# Substitutions in a minibinder for an Activator of Hsp90 ATPase homologue domain

The target is Activator of Hsp90 ATPase homologue 1/2-like C-terminal domain-containing protein.

Target sequence: MMHSHTTRISRHVNAPRNRVYRALLDPHAVEQWKVPDGMTCRVHAFDAREGGALRVSLTAEAAALAGKTDAHTDTYHGRFVTLVPDRQVVEIDVFETDDPMLRGAMTITITLSDEDGGTRVDAVHDGVPPGVPPADNETGWRMALARLAALVEDGGRPHA

Starting binder sequence: PDPAKMTEEELRAFLEEHKNDPDAIIELIFGAGDPEDFLGLLKRIIKILIENGEDDLRDTIVDKFQDRFILMYLF

The two are predicted to dock like this:
Amino acid sequence: MMHSHTTRISRHVNAPRNRVYRALLDPHAVEQWKVPDGMTCRVHAFDAREGGALRVSLTAEAAALAGKTDAHTDTYHGRFVTLVPDRQVVEIDVFETDDPMLRGAMTITITLSDEDGGTRVDAVHDGVPPGVPPADNETGWRMALARLAALVEDGGRPHA
Amino acid sequence: PDPAKMTEEELRAFLEEHKNDPDAIIELIFGAGDPEDFLGLLKRIIKILIENGEDDLRDTIVDKFQDRFILMYLF
């Protein structure tokens, strides 16, 4: 029996919505916040407009710590479905995989609202594949949103 | 208790006790209270396993870590 899951995560970010929104749609920012320490993120395509294509690879580098050369890489591609300036990004993604436990379309909706002088970030990840434990997916989102917050709060002097 | 706060002596004892149980070692790593400590714990464990000549266990831990860690970032 194969079921997908939905992950819902929220975080307060001490930055205005326009700064957060820009980081969601800047491929250089994505390579910094949408990746954990110990992985390398490479953006191959990132056409930040409705209908625009995206393609991203994550490579786990733990093998190098043991002197191994066989790193694990996962690649996903998708399209931006909805872009509402300073308010919402919706994308649909699929992993490029032969593993049936990881197949299927995922819909990721990030919604931004004003909160206490900053931004409430709500992430909803529908269609999390059955091969991804829900708790692990939630942990990954919490780590990613913490990095997003750090990116836009610490040195974020965005051009408005 | 937070595994990231284990002393080197405690960590070595844990690894000796569990050297035939790689899943216990993986659960220790991902049991850290702060997910940013997962990689640091892995690095400490890898160093000990290399020093002890536990090459097969080291390779197993690296593979299991990578498989689970990359799944967290399926978004």
């Amino acid at each position: 029996m194969m079921h997908s899951h939905t992950t819902r995560i929220s975080r307060h970010v001490n930055a205005p919505r326009n700064r957060v929104y820009r980081a969601l749609l800047d491929p250089h920012a994505v390579e910094q916040w949408k990746v954990p320490d110990g992985m390398t993120c490479r953006v191959h395509a990132f056409d930040a407009r409705e209908g625009g294509a995206l393609r991203v690879s994550l490579t786990a580098e733990a093998a190098a710590l043991a002197g191994k050369t066989d790193a694990h890489t996962d690649t996903y591609h998708g399209r931006f479905v909805t872009l509402v300036p300073d308010r919402q990004v919706v994308e649909i993604d699929v992993f490029e995989t032969d593993d049936p436990m990881l197949r299927g379309a995922m819909t990721i909706t990030i919604t931004l609202s004003d909160e206490d002088g900053g931004t409430r970030v709500d992430a909803v990840h529908d269609g999390v594949p059955p091969g991804v434990p829900p708790a692990d997916n939630e942990t990954g989102w919490r780590m990613a949103l913490a990095r997003l917050a750090a990116l836009v709060e610490d040195g974020g002097r965005p051009h408005a | 208790p937070d595994p990231a706060k284990m002393t080197e002596e405690e960590l070595r004892a844990f690894l000796e006790e569990h050297k035939n149980d790689p899943d216990a070692i993986i659960e220790l790593i991902f049991g850290a209270g702060d997910p940013e400590d997962f990689l640091g714990l892995l690095k400490r464990i890898i160093k000990i396993l290399i020093e002890n000549g536990e090459d097969d266990l080291r390779d197993t831990i690296v593979d299991k870590f990578q498989d689970r860690f990359i799944l967290m970032y399926l978004f």

Every structure and outcome described here is a computed prediction that has not been checked by measurement.

## Histidine in place of Phe75

The first design puts histidine in place of Phe75, the binder's last residue. The starting binder has no reliable pose, so the phenylalanine's contacts are unknown. With histidine in place, predicted binding rises sharply.

His75 rests against target Lys34 and Trp141 and makes a backbone hydrogen bond to Lys34. These contacts may anchor the binder's tail, though they don't explain why phenylalanine falls short here. This design becomes the template, the best so far and the base for further substitutions.

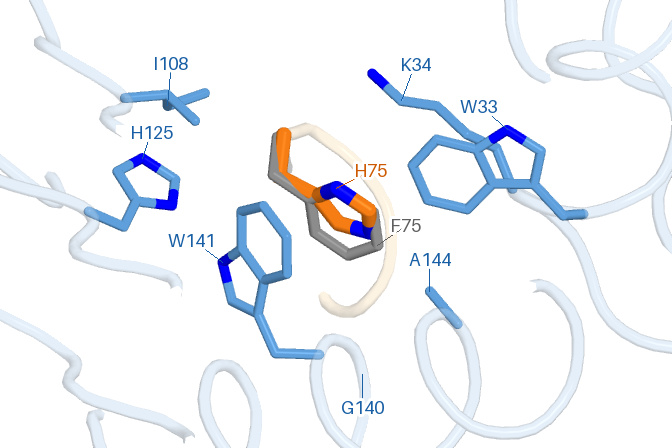
Histidine (orange) in place of binder Phe75 (gray), with target residues including Lys34, His125 and Trp141 in blue. The close-ups each come from a single predicted structure, whose polar contacts are dashed; the discussion ignores those that don't recur across predictions.

## Lysine in place of Ile70, glutamate in place of His75

Lysine replaces binder Ile70, which lies in helix 4 against target strand residues including Met39, Leu58 and Ala60. Glutamate replaces His75, beside target Lys34 and Trp141. The pair is predicted to underperform the template by a wide margin.

No dependable pose emerges. Burying charge against nonpolar surfaces is a likely cost, but neither substitution can be blamed individually.

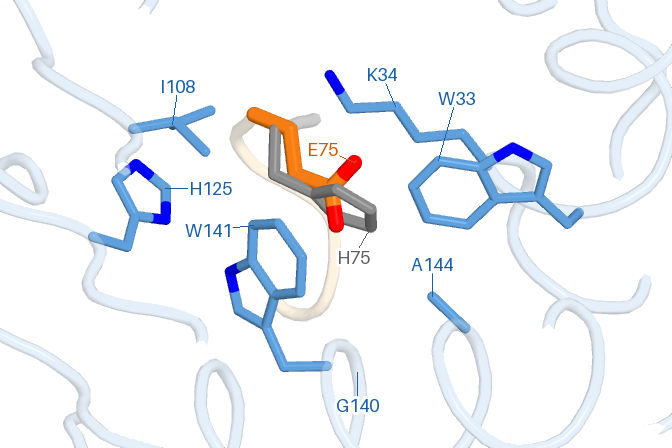
Glutamate in place of binder His75, near target Lys34, Ile108 and Trp141.

## Leucine in place of His75

This design changes only binder His75, the neighbor of target Lys34 and Trp141, to leucine. Relative to the template, leucine makes the modelled interaction weaker.

The backbone hydrogen bond survives, but the side chain leaves target Lys34 and lies against Gly140 and Trp141. A flat ring may fit this spot better than a branched chain.

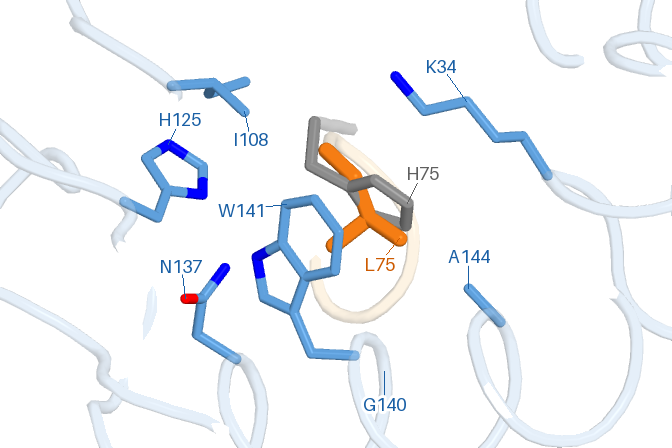
Leucine in place of binder His75, near target Lys34, Gly140 and Trp141.

## Isoleucine in place of Leu74

Isoleucine replaces Leu74, a residue in the binder's tail that touches target Leu58, Asp74, Tyr76 and Phe95. With this substitution, predicted binding stays about level.

Ile74 contacts target Phe95 and Met106 and makes a backbone hydrogen bond to His125. The two isomers seem to offer comparable hydrophobic packing, and the template keeps leucine.

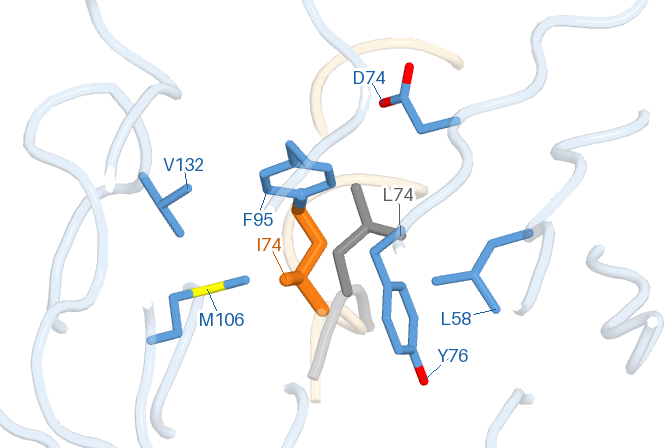
Isoleucine in place of binder Leu74, among target Leu58, Tyr76, Phe95 and Met106.

## Phenylalanine in place of Tyr73

Phenylalanine replaces Tyr73, which sits in binder helix 4 against target Val35, Pro36, Met39, Gly140 and Met143. The design is predicted to outperform the template.

The ring keeps the same neighbors, and binder His75 gains a hydrogen bond to target Trp141. This largely nonpolar pocket probably has little to offer tyrosine's hydroxyl in exchange for the water it must shed. Phe73 is carried forward.

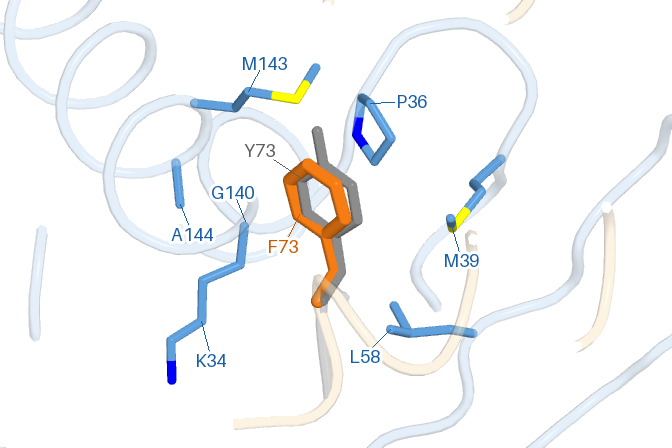
Phenylalanine in place of binder Tyr73, among target Pro36, Met39, Gly140 and Met143.

## Aspartate in place of Leu42, phenylalanine in place of Val62

Aspartate replaces Leu42 in binder helix 3, which touches target Leu65, and phenylalanine replaces Val62 in helix 4, which touches target Ala62 and Ala63. Together they make the computed interaction much weaker than the template's.

The binder can no longer be placed with confidence. A charge facing leucine, a bulky ring crowding the alanines, or both could be responsible.

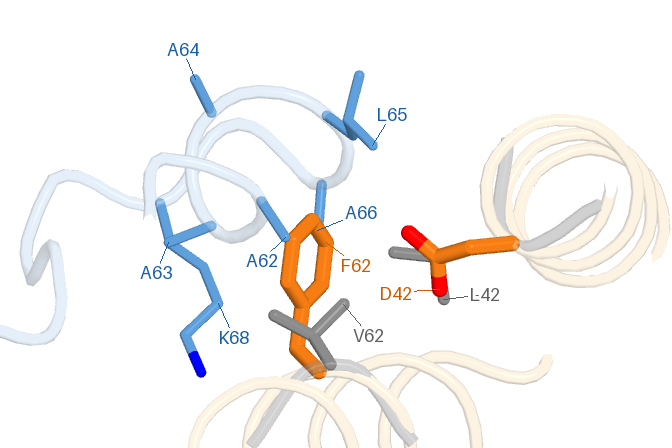
Aspartate and phenylalanine in place of binder Leu42 and Val62, drawn on the template's pose near target Ala62, Ala63 and Leu65.

## Leucine in place of Gln66

Leucine replaces Gln66 in binder helix 4. The glutamine contacts target Ala60, Ala62, Ala63 and His72, and hydrogen-bonds to the backbone of Ala62 and Ala63. With leucine in place, expected binding holds roughly steady.

Leu66 loses those bonds but still touches target Ala60, Ala62 and His72, so nonpolar packing may compensate. The template retains glutamine.

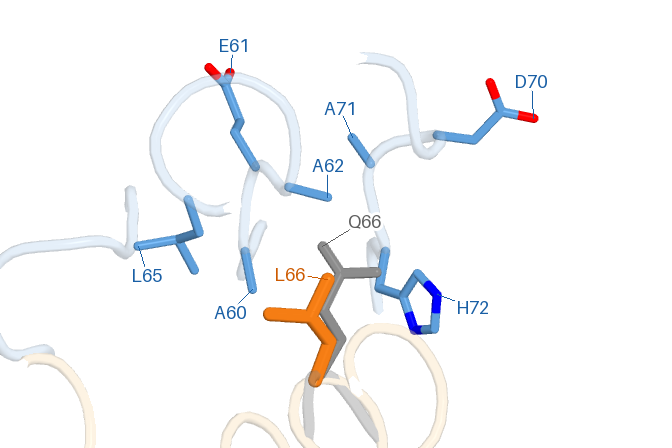
Leucine in place of binder Gln66, near target Ala60, Ala62 and His72.

## Serine in place of Met72

Serine replaces Met72, which reaches from binder helix 4 to target Asp136. In the prediction, this design falls far behind the template.

It has no trustworthy pose. One lost contact hardly explains so large a drop, but serine's small size and weaker preference for helices may contribute.

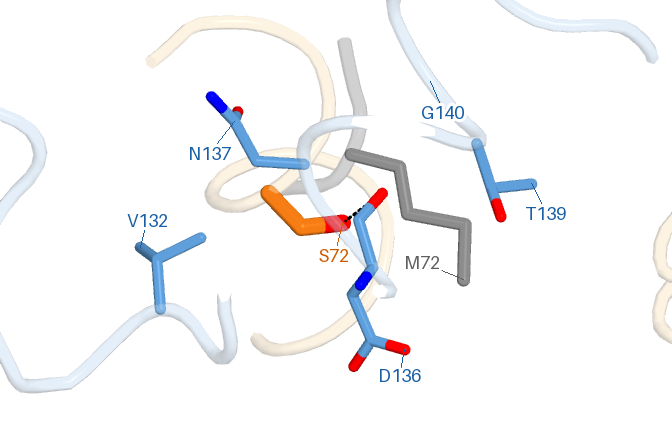
Serine in place of binder Met72, near target Asp136, Asn137 and Thr139.

## Arginine in place of Asp63

Arginine replaces Asp63 in binder helix 4. The aspartate forms a salt bridge with target Lys68 but also lies near the negative Asp70. Relative to the template, the charge reversal greatly weakens the predicted interaction.

The binding pose becomes uncertain. Repulsion from target Lys68 plausibly outweighs any attraction to Asp70.

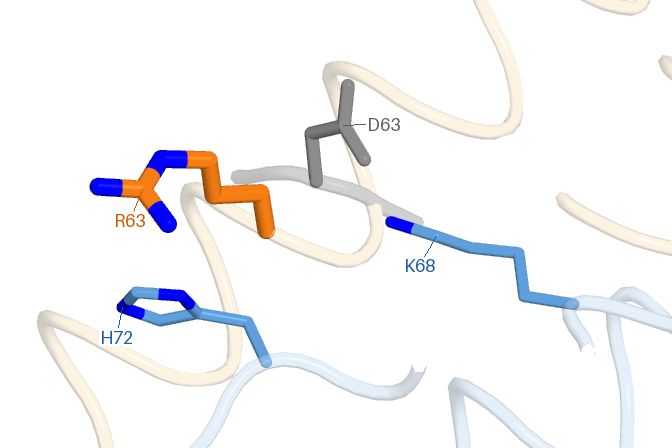
Arginine in place of binder Asp63, beside target Lys68 and His72.

## Methionine in place of Ile46

Methionine replaces Ile46, a binder helix 3 residue that leans on target Leu65. With methionine in place, computed binding falls steeply.

No reliable complex results. Both residues are hydrophobic, so isoleucine's stiffer, branched shape may be what matters, either at the interface or within the binder.

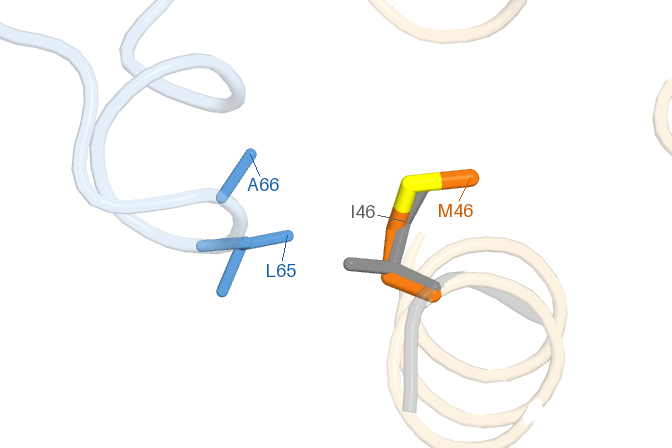
Methionine in place of binder Ile46, drawn on the template's pose beside target Leu65 and Ala66.

## Asparagine in place of Glu36

Asparagine replaces Glu36 in binder helix 3, whose negative charge sits close to target Asp37. This design is expected to bind better than the template.

Asn36 only grazes target Met143, while binder Met72 gains contact with target Thr139 and binder His75 loses its hydrogen bond to target Trp141. Relief of charge repulsion is the likeliest benefit. Asn36 joins the template.

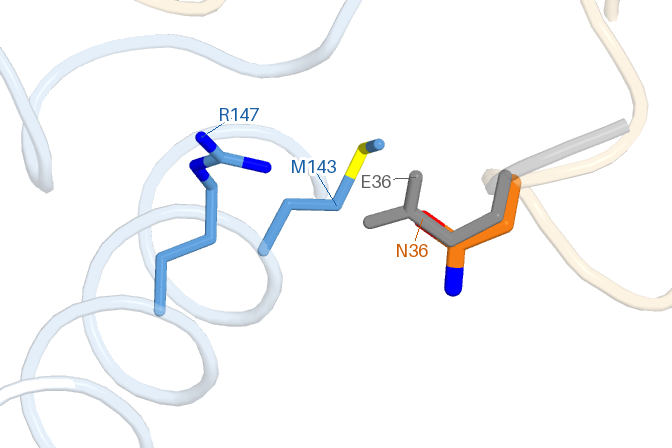
Asparagine in place of binder Glu36, near target Met143 and Arg147.

## Leucine in place of Phe73

Leucine replaces binder Phe73 in the pocket lined by target Val35, Pro36, Met39, Gly140 and Met143. The substitution leaves the modelled interaction far weaker than the template's.

The binder finds no convincing position. Tyrosine and phenylalanine both occupy this pocket, which suggests that it needs the size and flat face of an aromatic ring.

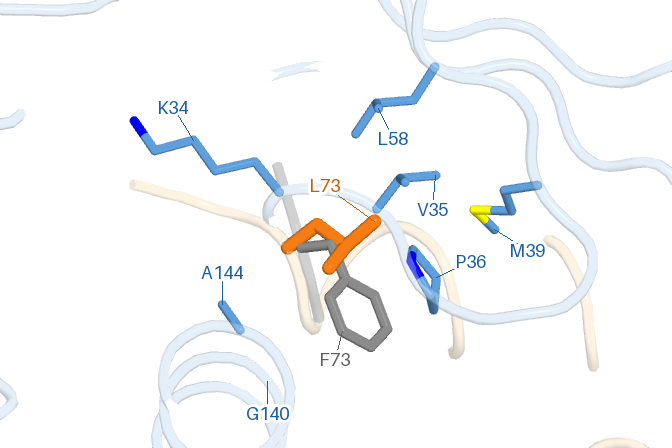
Leucine in place of binder Phe73, among target Val35, Pro36, Met39 and Gly140.

## Arginine in place of Leu71, phenylalanine in place of His75

Arginine replaces Leu71 in binder helix 4, which touches target Leu102. Phenylalanine replaces binder His75, which now rests on target His125 and Trp141. With both in place, predicted binding rises.

Arg71 keeps the Leu102 contact and adds a salt bridge to target Asp74. Phe75 nestles among target Lys34, Ile108, His125, Gly140, Trp141 and Ala144, with a backbone hydrogen bond to Lys34. Either substitution could supply the gain, and both are carried forward. The starting binder also has Phe75, so its value probably depends on the surrounding sequence.

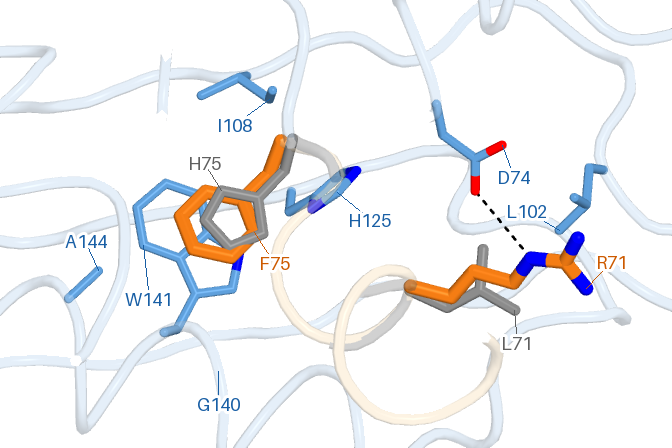
Arginine and phenylalanine in place of binder Leu71 and His75, with target Asp74, Leu102, His125 and Trp141.

## Methionine in place of Phe65

Methionine replaces Phe65, which touches target Ala62 from binder helix 4. The design is predicted to trail the template badly.

Its placement on the target is unresolved. The small contact alone doesn't account for this, and the ring may also brace the binder's own helices.

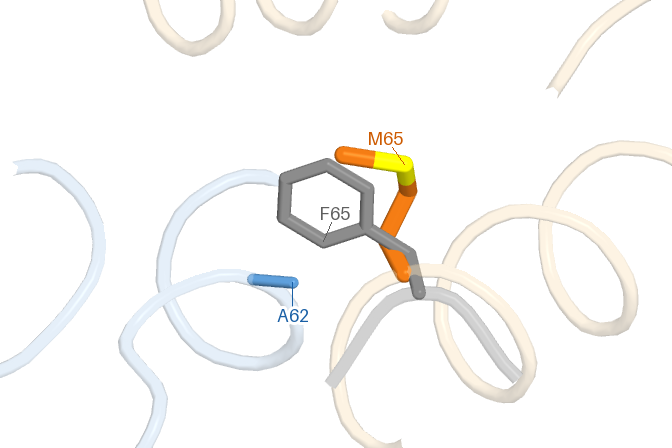
Methionine in place of binder Phe65, beside target Ala62.

## Lysine in place of Leu42

Lysine replaces binder Leu42, next to target Leu65. Relative to the template, it makes the expected interaction much weaker.

Lys42 makes no consistent contact with the target. The interface also shifts: binder Ile50 reaches target Leu65, while binder Phe65 and Phe73 lose target Ala62 and Met39, respectively. A need for nonpolar packing at position 42 would fit both this result and the earlier aspartate design.

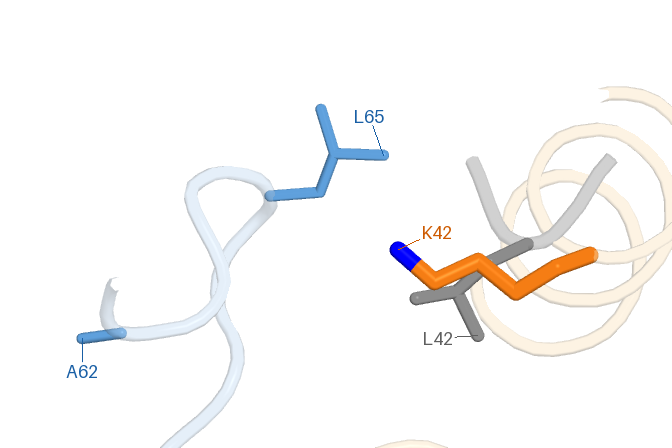
Lysine in place of binder Leu42, near target Ala62 and Leu65.

## Isoleucine in place of Arg58

Isoleucine replaces Arg58, which meets target Ala66 from binder helix 4. With isoleucine in place, modelled binding is about the same.

Ile58 just brushes target Ala66 and Lys68, suggesting a tolerant edge position. Binder Arg71 loses its salt bridge to target Asp74, so that pairing may be dispensable. The template keeps Arg58.

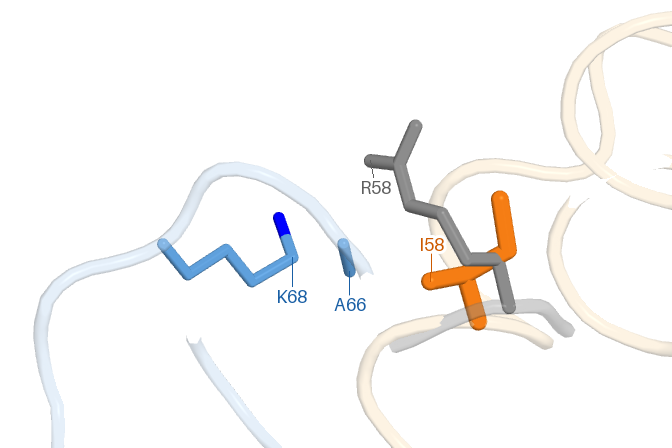
Isoleucine in place of binder Arg58, near target Ala66 and Lys68.

## The resulting design

The best design overall has asparagine in place of Glu36, arginine in place of Leu71 and phenylalanine in place of Tyr73, with position 75 back at phenylalanine. It is predicted to bind far better than the starting binder, in a confidently modelled pose.

Final sequence: PDPAKMTEEELRAFLEEHKNDPDAIIELIFGAGDPNDFLGLLKRIIKILIENGEDDLRDTIVDKFQDRFIRMFLF

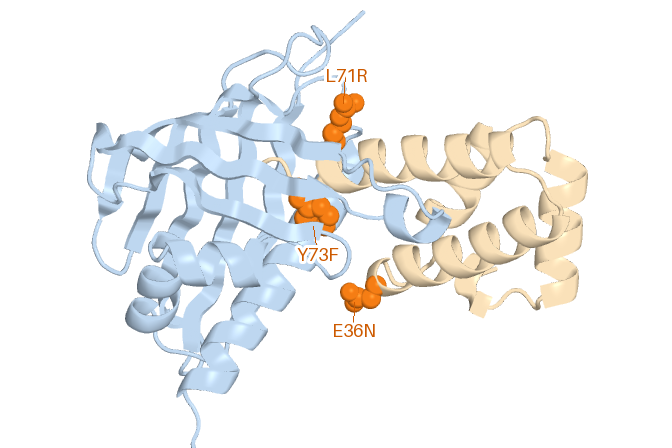
The final complex, with the target pale blue, the binder pale orange and side chains that differ from the start as orange spheres.

## What this target wants from a binder

The predictions favor a largely hydrophobic interface carried by binder helix 4 and its tail. Position 73 needs an aromatic ring, preferably phenylalanine, for the target pocket around Pro36, Met39 and Met143. Binder Ile70 covers target strands near Leu58, and either leucine or isoleucine at binder position 74 reaches target Phe95. Binder position 75 favors a ring against target Trp141, histidine or phenylalanine depending on context.

Near the target helix bearing Ala62 and Leu65, the predictions favor keeping binder Leu42, Ile46 and Phe65, while positions 58 and 66 tolerate the nonpolar replacements tried. For charge, they favor aspartate at binder position 63 and a neutral residue at 36, and they accommodate binder Arg71 beside target Asp74.

The binder changes they count against are charge at 42, methionine at 46 or 65, arginine at 63, serine at 72, and leucine at 73 or 75. Phenylalanine at 62, lysine at 70 and glutamate at 75 are also suspect, though each appears only alongside another substitution.